# Designing a nanobody against RraA

The binding site on the ribonuclease activity regulator RraA from Alphaproteobacteria poses a problem of mixed chemistry. Greasy side chains on a helix lie among acids and bases, so a binder must cover the nonpolar surface while accommodating charges of both signs. Nothing here is measured at the bench: the structures are predicted, and each effect is judged from the computed interface.

Target sequence: MVDKELADKFKKISTATLTMQLLKRGIKSIWMHGPKPLSQSQERIAGPAYTLRFIPGREDLNGPDSLKRTDLAQRRAIEECPPGYILVVDALGREDGAAIGDILATRLQVRGVAGLVSDANVRDADGVMASGLPVWCPGAAAPASVANLSDGELEVPIGCGGVAVIPGDWIIADNDGVVVVPKSIAKEIANDGLEQEIHEVFILEQVRNGAEIPGHYPPNEENVSKYQEWRIKRNLS

Starting nanobody (VHH): QVQLQESGGGLVQAGGSLRLSCAVSGITVSQYYLYWYRQAPGKQRELVAIITLRGLTLYADSAKGRFTISRDNTKNTVYLQMDNLKPEDTAVYYCNAMNLRGEYWGQGTQVTVSS

Folding the sequences together gives this model.
Amino acid sequence: MVDKELADKFKKISTATLTMQLLKRGIKSIWMHGPKPLSQSQERIAGPAYTLRFIPGREDLNGPDSLKRTDLAQRRAIEECPPGYILVVDALGREDGAAIGDILATRLQVRGVAGLVSDANVRDADGVMASGLPVWCPGAAAPASVANLSDGELEVPIGCGGVAVIPGDWIIADNDGVVVVPKSIAKEIANDGLEQEIHEVFILEQVRNGAEIPGHYPPNEENVSKYQEWRIKRNLS
Amino acid sequence: QVQLQESGGGLVQAGGSLRLSCAVSGITVSQYYLYWYRQAPGKQRELVAIITLRGLTLYADSAKGRFTISRDNTKNTVYLQMDNLKPEDTAVYYCNAMNLRGEYWGQGTQVTVSS
């Protein structure tokens, strides 16, 4: 069962803010290289990771009947990824083929999966966009996954976009890309991220009114005190 | 030319509800921090609600629990749903849009709450 309150919090925090909160804790290897929004109109998504790992293609593993098999991890991911989860695909960063096409994306959308994050391309990109499934991936490619990938595993630690993803880690994706928040600290990151979003309203107002960057962004002790006064004066709670 | 036009004000009984709208043209609401302010006669203008670029909503204590700020990016419109209205909510209500490039104000809409 997805923690909906936590998901709603993360949807109000930019990936940029999350990277700063994670950096404060010494965690910097959490922003994915490669995956980008497939559609310019996609909203920020947030959800726990459900992982799918491919391995490099090998012809003895991809026998003549492999497409008919229903026990493949890829096929099982499409049917078993829970609603509100984000399917995260490790396809080895391959750009010469696609991990997921429009039919599989449509099935994920119908099942209420929150989105797809892949380090490989999608196939039939217009159809994927039409499905309404939010997608972050490097782009589009015509060849199907069986051309270059062999079946792997579900719900294992993976690499995606150069970032480690453990099953159940929180995935947040927006126009600045995809960030992984370790599940063990997700609640505290979300709460601190929301506070940072509020603080940045104050900072923006100061800068709009001519404040210089030193002492204001990041705020020094004096300007943290002014922020607290700003909240009290406006009676914000 | 940028224009913010409030509507939906009027006279309402205490305990009633109103929905204010702010129709915006000349700018895209999704690129701005959006505010509702109010000013009662003889009083200073006060903040009521904020919605951030990311959709985070913030409320003054006097509005929290009773008022809801929202936006519709496709209609380029900002809303303030006001429930359980009290006579002390009587004021002219203004919408405001602000980012680093500019700040714009609406002309205001009168809300009068009778006891």
């Amino acid at each position: 069962m997805v923690d909906k309150e936590l998901a709603d919090k993360f949807k109000k925090i930019s990936t940029a803010t999350l990277t700063m909160q994670l950096l404060k804790r010494g965690i910097k290897s959490i922003w994915m290289h490669g995956p980008k929004p497939l559609s310019q109109s996609q909203e920020r998504i947030a959800g726990p990771a459900y992982t799918l790992r491919f391995i490099p293609g090998r012809e003895d593993l991809n026998g003549p009947d492999s497409l008919k098999r229903t026990d493949l991890a890829q096929r099982r991911a499409i049917e078993e990824c829970p609603p509100g989860y984000i399917l995260v695909v490790d396809a080895l960063g391959r750009e010469d083929g696609a991990a997921i096409g429009d039919i599989l994306a449509t099935r994920l959308q119908v099942r209420g999966v929150a989105g797809l994050v892949s380090d490989a391309n999608v196939r039939d990109a217009d159809g994927v966009m039409a499905s309404g499934l939010p997608v972050w991936c490097p782009g589009a490619a015509a060849p199907a996954s069986v051309a270059n990938l062999s079946d792997g595993e579900l719900e294992v630690p993976i690499g995606c976009g150069g970032v480690a993803v453990i099953p159940g880690d929180w995935i947040i994706a927006d126009n600045d890309g995809v960030v992984v928040v370790p599940k063990s600290i997700a609640k505290e990151i979300a709460n601190d991220g929301l506070e940072q979003e509020i603080h940045e309203v104050f900072i923006l107002e100061q800068v709009r009114n001519g404040a210089e960057i030193p002492g204001h962004y990041p705020p020094n002790e004096e300007n943290v005190s002014k922020y607290q006064e700003w909240r009290i004066k406006r009676n914000l709670s | 030319q940028v224009q913010l036009q409030e509507s939906g004000g009027g006279l309402v009984q205490a305990g009633g509800s109103l929905r204010l709208s702010c129709a915006v043209s000349g700018i895209t609401v999704s690129q701005y921090y959006l505010y509702w302010y109010r000013q009662a006669p003889g009083k200073q203008r006060e903040l009521v609600a904020i919605i951030t670029l990311r959709g985070l909503t913030l409320y003054a204590d006097s509005a929290k629990g009773r008022f809801t700020i929202s936006r519709d990016n496709t209609k380029n419109t900002v809303y303030l749903q006001m429930d359980n209205l009290k006579p002390e909510d009587t004021a002219v209500y203004y919408c405001n849009a602000m980012n680093l490039r500019g700040e714009y104000w609406g002309q205001g809409t009168q809300v009068t709450v009778s006891s």

Numbering runs sequentially along each chain, not by an antibody scheme. In the starting model, the nanobody's Tyr33, Leu56, Leu58, Met98 and Leu100 cover the target's helical Leu194, Ile198, Val201 and Leu204, while its Tyr35 hydrogen-bonds to the target's Glu205. Framework residues Leu47, Asp61 and Lys64 meet the target's tail, Arg234 to Ser237. Each step substitutes nanobody residues in the template, the best design so far, and is compared with it.

Step 1. Arg54→Glu + Gly102→Ala is predicted to improve binding. In CDR2, Arg54 lies against the target's Lys12 and Ser14 and forms a salt bridge with Glu197, but also sits near the positive Arg44. Glu54 keeps the packing while exchanging that repulsion for one with Glu197. In CDR3, position 102 only grazes the target's Arg208 before and after. Removing a positive charge beside Lys12 and Arg44 may help, although the two substitutions cannot be separated. Both enter the template.

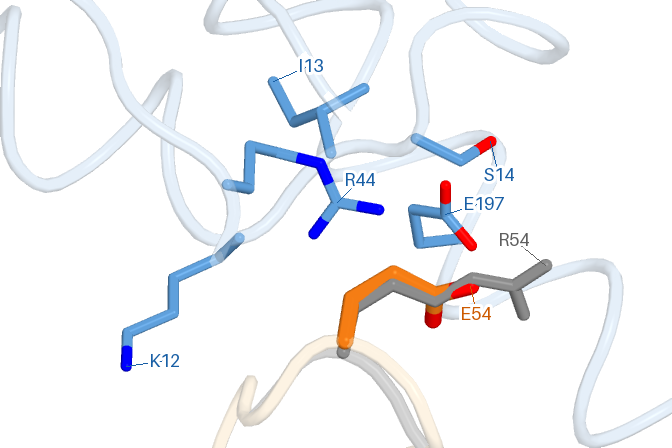
Arg54→Glu near the target's Lys12, Ser14, Arg44 and Glu197, with the old side chain gray, the new one orange and target residues blue. These views use one predicted model apiece and draw its polar contacts as dashes; only those that persist from model to model count as bonds in the text.

Step 2. With Leu58→Tyr + Tyr59→Asp, both in CDR2, the modelled interface deteriorates sharply. Leu58 rests on the target's Ile198, and Tyr59 skims its Asn235, Leu236 and Ser237. The variant cannot be placed reliably, so its contacts are unknown. A bulky ring may not fit at 58, or losing the ring at 59 may unsettle the loop. The template stays.

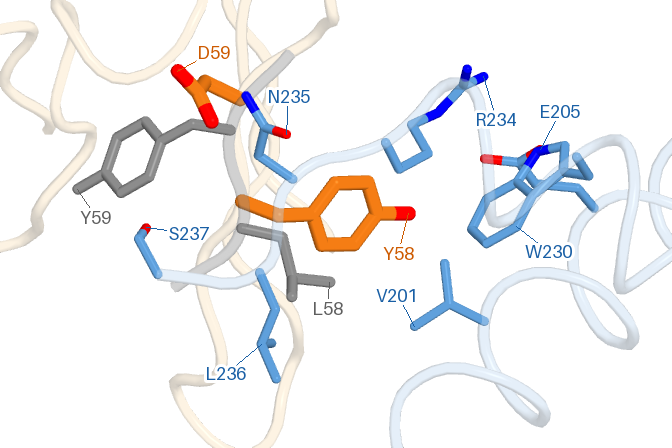
Leu58→Tyr + Tyr59→Asp, with target residues including Val201, Arg234 and Leu236.

Step 3. Ile50→Pro + Tyr59→Arg is predicted to impair binding severely. Both CDR2 residues make only light contact in the template, Ile50 with the target's Val201, Arg234 and Leu236, and Tyr59 with its tail. No dependable binding mode emerges for the variant. Proline removes a backbone hydrogen-bond donor and could distort the strand, while arginine adds charge near a basic stretch of the target. Neither is kept.

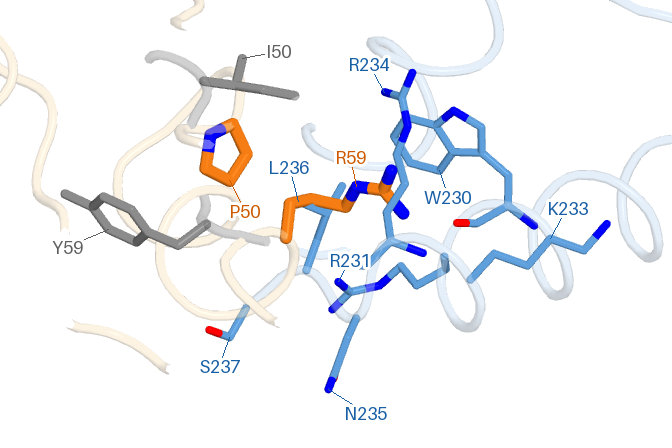
Ile50→Pro + Tyr59→Arg laid onto the template's pose, near the target's Arg234 to Ser237.

Step 4. Glu54→Tyr leaves the modelled interface about as good as before. Tyrosine touches the same target residues, Lys12, Ser14 and Glu197, without the acid-to-acid repulsion. Elsewhere, the nanobody's Tyr37 gains a hydrogen bond to the target's Arg234, and its Lys64 stops packing on Ser237. A negative charge at 54 thus appears unnecessary, but with no clear gain the template retains Glu54.

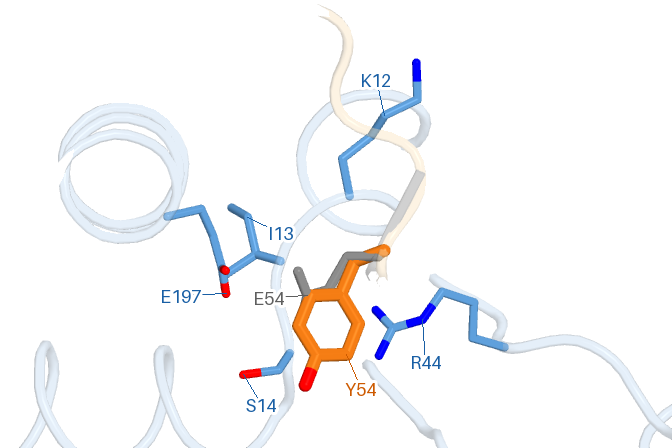
Glu54→Tyr beside the target's Lys12, Ser14, Arg44 and Glu197.

Step 5. Leu58→Ile is predicted to be helpful. Isoleucine keeps the contact with the target's Ile198 and also reaches Leu236. The nanobody's Tyr37 bonds to Arg234, and its Asp61 gains hydrogen bonds to Ser237 as Lys64 loses contacts there. The two isomers differ in where they branch, so shape is the likely explanation: isoleucine seems better at bridging the target's helix and tail. Ile58 joins the template.

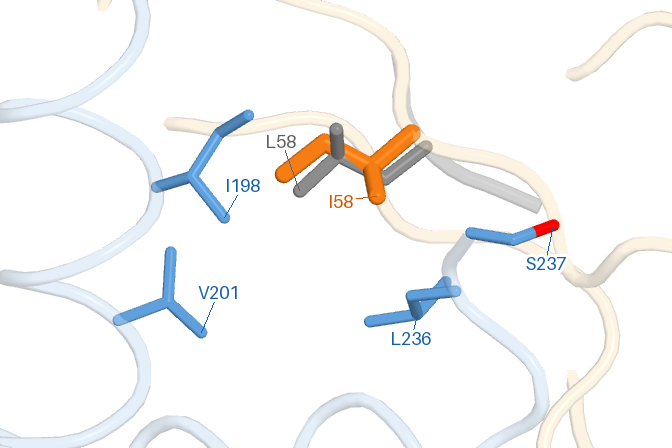
Leu58→Ile among the target's Ile198, Val201, Leu236 and Ser237.

Step 6. After Leu56→Met in CDR2, the modelled interface deteriorates. Leucine sits against the target's Lys12 and Leu194, and methionine extends that reach to Glu197 and Ile198. The nanobody's Glu54 shifts away from Glu197 into a salt bridge with Arg44, while its Tyr37 loses the bond to Arg234. These mostly attractive changes do not readily explain the decline. A flexible chain may simply fit less snugly than a branched one, and Leu56 stays.

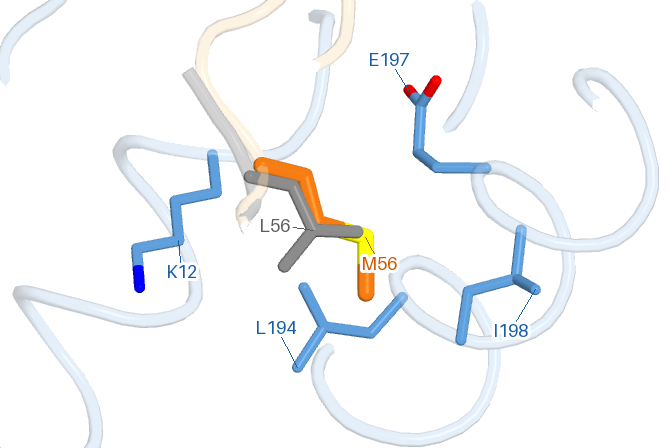
Leu56→Met with the target's Lys12, Leu194, Glu197 and Ile198.

Step 7. Leu56→Asn + Leu100→Tyr is predicted to be very harmful. In the template, Leu56 covers the target's Lys12 and Leu194, while Leu100 in CDR3 lies on Leu204 and Val207 and makes a backbone hydrogen bond to Arg208. The variant's placement is too uncertain to show contacts. A polar amide would cover Leu194 poorly, and a larger ring might crowd the helix, but this pair cannot distinguish the two effects. Both are dropped.

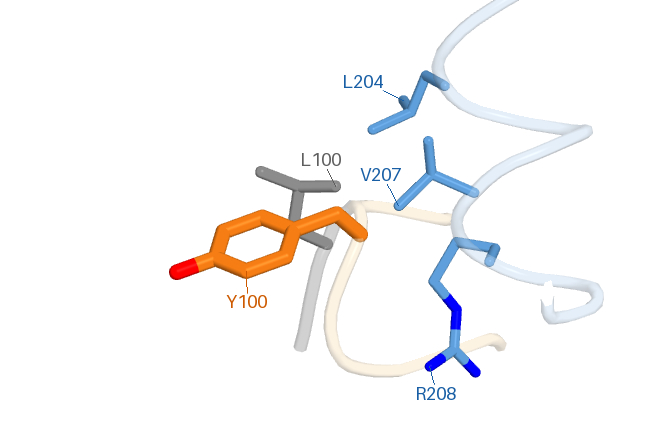
Leu100→Tyr laid onto the template's pose, beside the target's Leu204, Val207 and Arg208.

Step 8. With Thr57→Glu + Arg101→Gln, the modelled interface improves. In CDR2, Thr57 has no consistent partner, whereas Glu57 just reaches the target's Lys12. In CDR3, both Arg101 and Gln101 brush the target's Arg208. Such faint contacts explain little, but electrostatics offers a plausible reading: an acid arrives near one basic residue and a positive charge leaves another. Both are carried forward, with their separate contributions unknown.

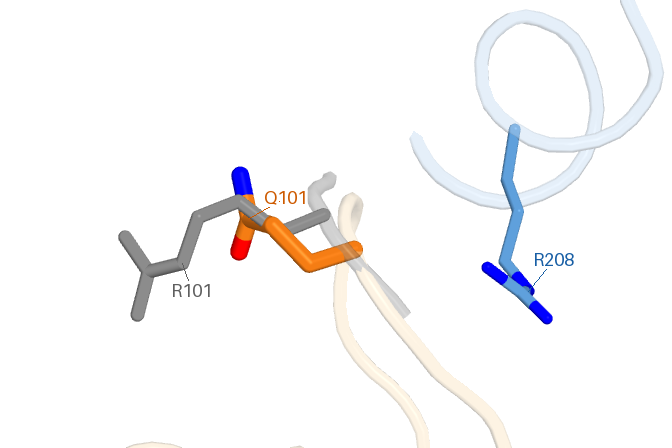
Arg101→Gln next to the target's Arg208.

Step 9. Leu100→Tyr, now alone, is predicted to be harmless. The ring covers the target's Leu204 and Val207 just as leucine does, and the nanobody's Gln101 gains a backbone hydrogen bond to Arg208. This points to Asn56 as the likelier cause of the loss in step 7, though the template has changed since then. Leu100 remains.

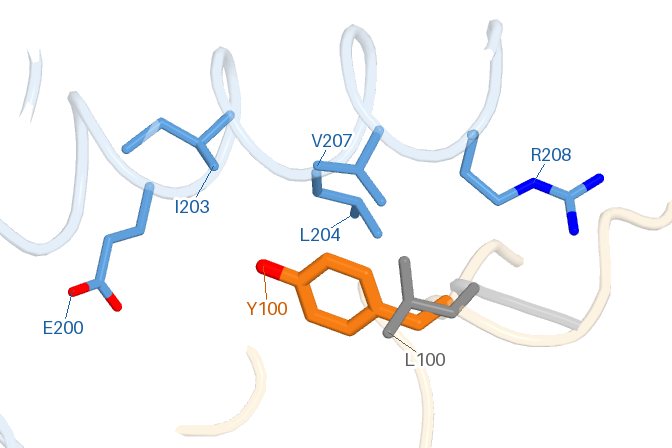
Leu100→Tyr with target residues including Leu204, Val207 and Arg208.

Step 10. Glu54→Leu + Gly55→Ala makes little difference to predicted binding. Leu54 keeps the target's Lys12 and Ser14, leaves Glu197 and picks up Ile13 and Arg44. Its CDR2 neighbour at 55 only skims Lys12 as either residue. Acidic, aromatic and aliphatic side chains all appear acceptable at 54, so any benefit there in step 1 probably comes from losing arginine. The template is unchanged.

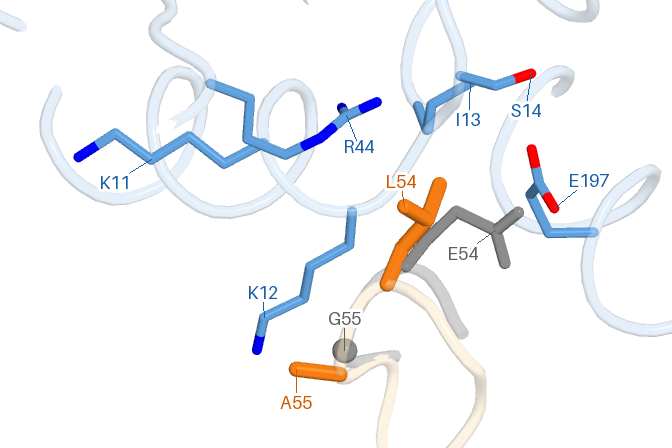
Glu54→Leu + Gly55→Ala near the target's Lys12, Ile13, Ser14, Arg44 and Glu197.

Step 11. For Tyr59→Arg + Glu103→Gln, the modelled interface holds steady. Arg59 keeps a glancing contact with the target's Leu236 and loses the one with Asn235. Position 103 in CDR3 stays at the fringe of the target's Arg208. Since arginine is tolerated here, Pro50 becomes the main suspect in step 3. Neither substitution is adopted.

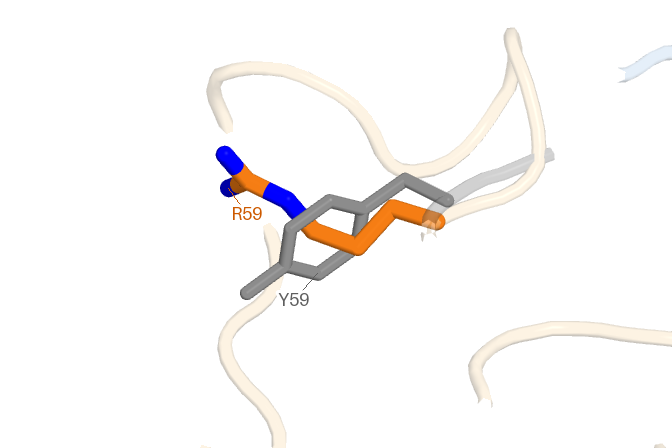
Tyr59→Arg, with no target residue close enough to draw.

Step 12. Tyr35→Asn + Leu100→Ile is predicted to weaken binding greatly. In CDR1, the shorter Asn35 loses tyrosine's hydrogen bond to the target's Glu205 and finds no stable replacement. Ile100 still covers Leu204 and Val207 and adds Arg208. The nanobody's Leu47 and Met98 also lose their packing on Leu236 and Leu204, respectively. Losing Tyr35 is the more plausible cause, though it is not tested alone. The template stays.

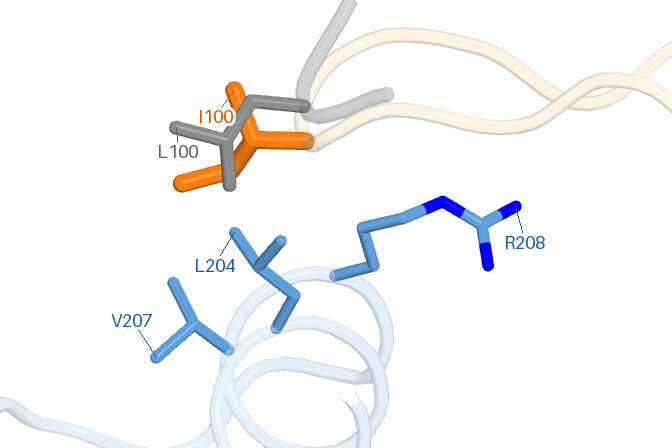
Leu100→Ile against the target's Leu204, Val207 and Arg208.

Step 13. Thr28→Ala is predicted to be neutral. This CDR1 position makes no lasting contact with the target as either residue, so trimming it presumably removes nothing the interface uses. Thr28 is retained.

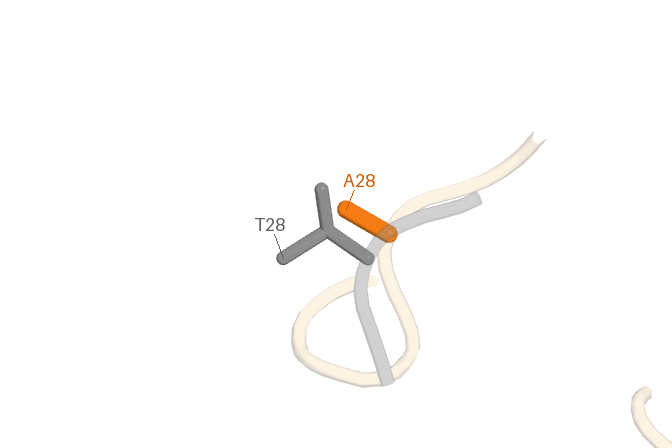
Thr28→Ala, with no target residue within drawing range.

Step 14. Under Leu56→Trp + Ile58→Tyr, the modelled interface deteriorates drastically. The template's aliphatic pair spans the target's Lys12, Leu194, Ile198 and Leu236, whereas the aromatic pair yields no trustworthy complex. Crowding is a reasonable guess. Tyr58 also features in the large loss of step 2, but never appears alone. Both substitutions are discarded.

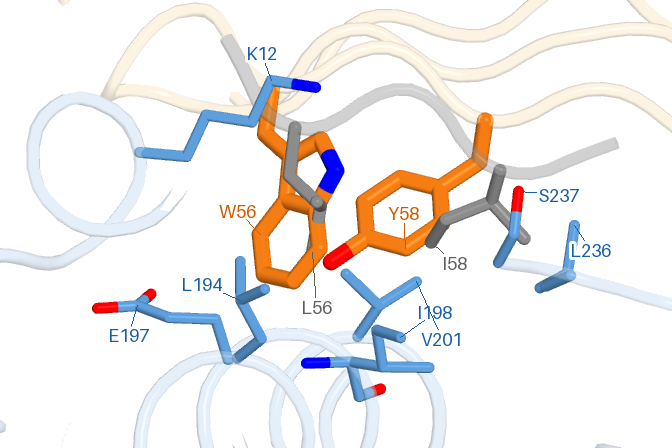
Leu56→Trp + Ile58→Tyr, with target residues including Lys12, Leu194, Ile198 and Leu236.

The best design is the template from step 8, carrying Arg54→Glu + Thr57→Glu + Leu58→Ile + Arg101→Gln + Gly102→Ala. Its interface is modelled with confidence and is predicted to be far better than the starting one.

Final nanobody: QVQLQESGGGLVQAGGSLRLSCAVSGITVSQYYLYWYRQAPGKQRELVAIITLEGLEIYADSAKGRFTISRDNTKNTVYLQMDNLKPEDTAVYYCNAMNLQAEYWGQGTQVTVSS

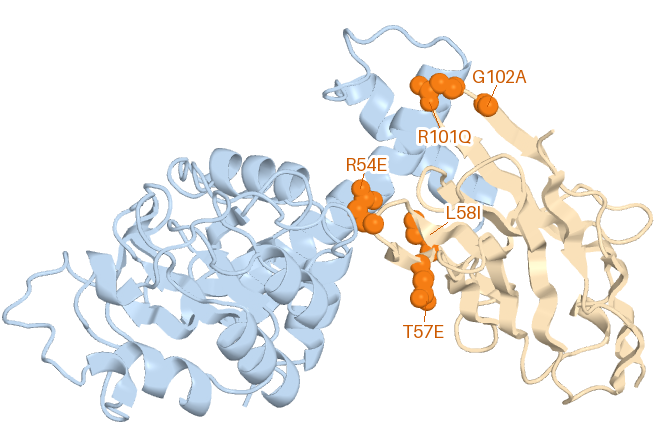
The whole final complex, with the target pale blue, the nanobody pale orange and side chains that differ from the start as orange spheres.

Against this target, the predictions favor medium-sized, branched hydrophobic side chains in CDR2: Leu56 on the target's Leu194, and Ile58 between its Ile198 and Leu236. The nanobody's Tyr33, Met98 and a leucine or tyrosine at 100 cover the helix from Val201 to Val207. Its Tyr35 supplies a long-reaching hydrogen bond to Glu205, while Tyr37, Leu47, Asp61 and Lys64 hold the target's tail, although these framework residues are never varied.

At the edges, the predictions lean toward neutral or acidic residues at nanobody positions 54, 57 and 101, facing the target's Lys12, Arg44 and Arg208. They disfavor methionine at 56 and, on the weaker evidence of paired substitutions, asparagine or tryptophan at 56, tyrosine at 58, proline at 50 and shortening Tyr35 to asparagine.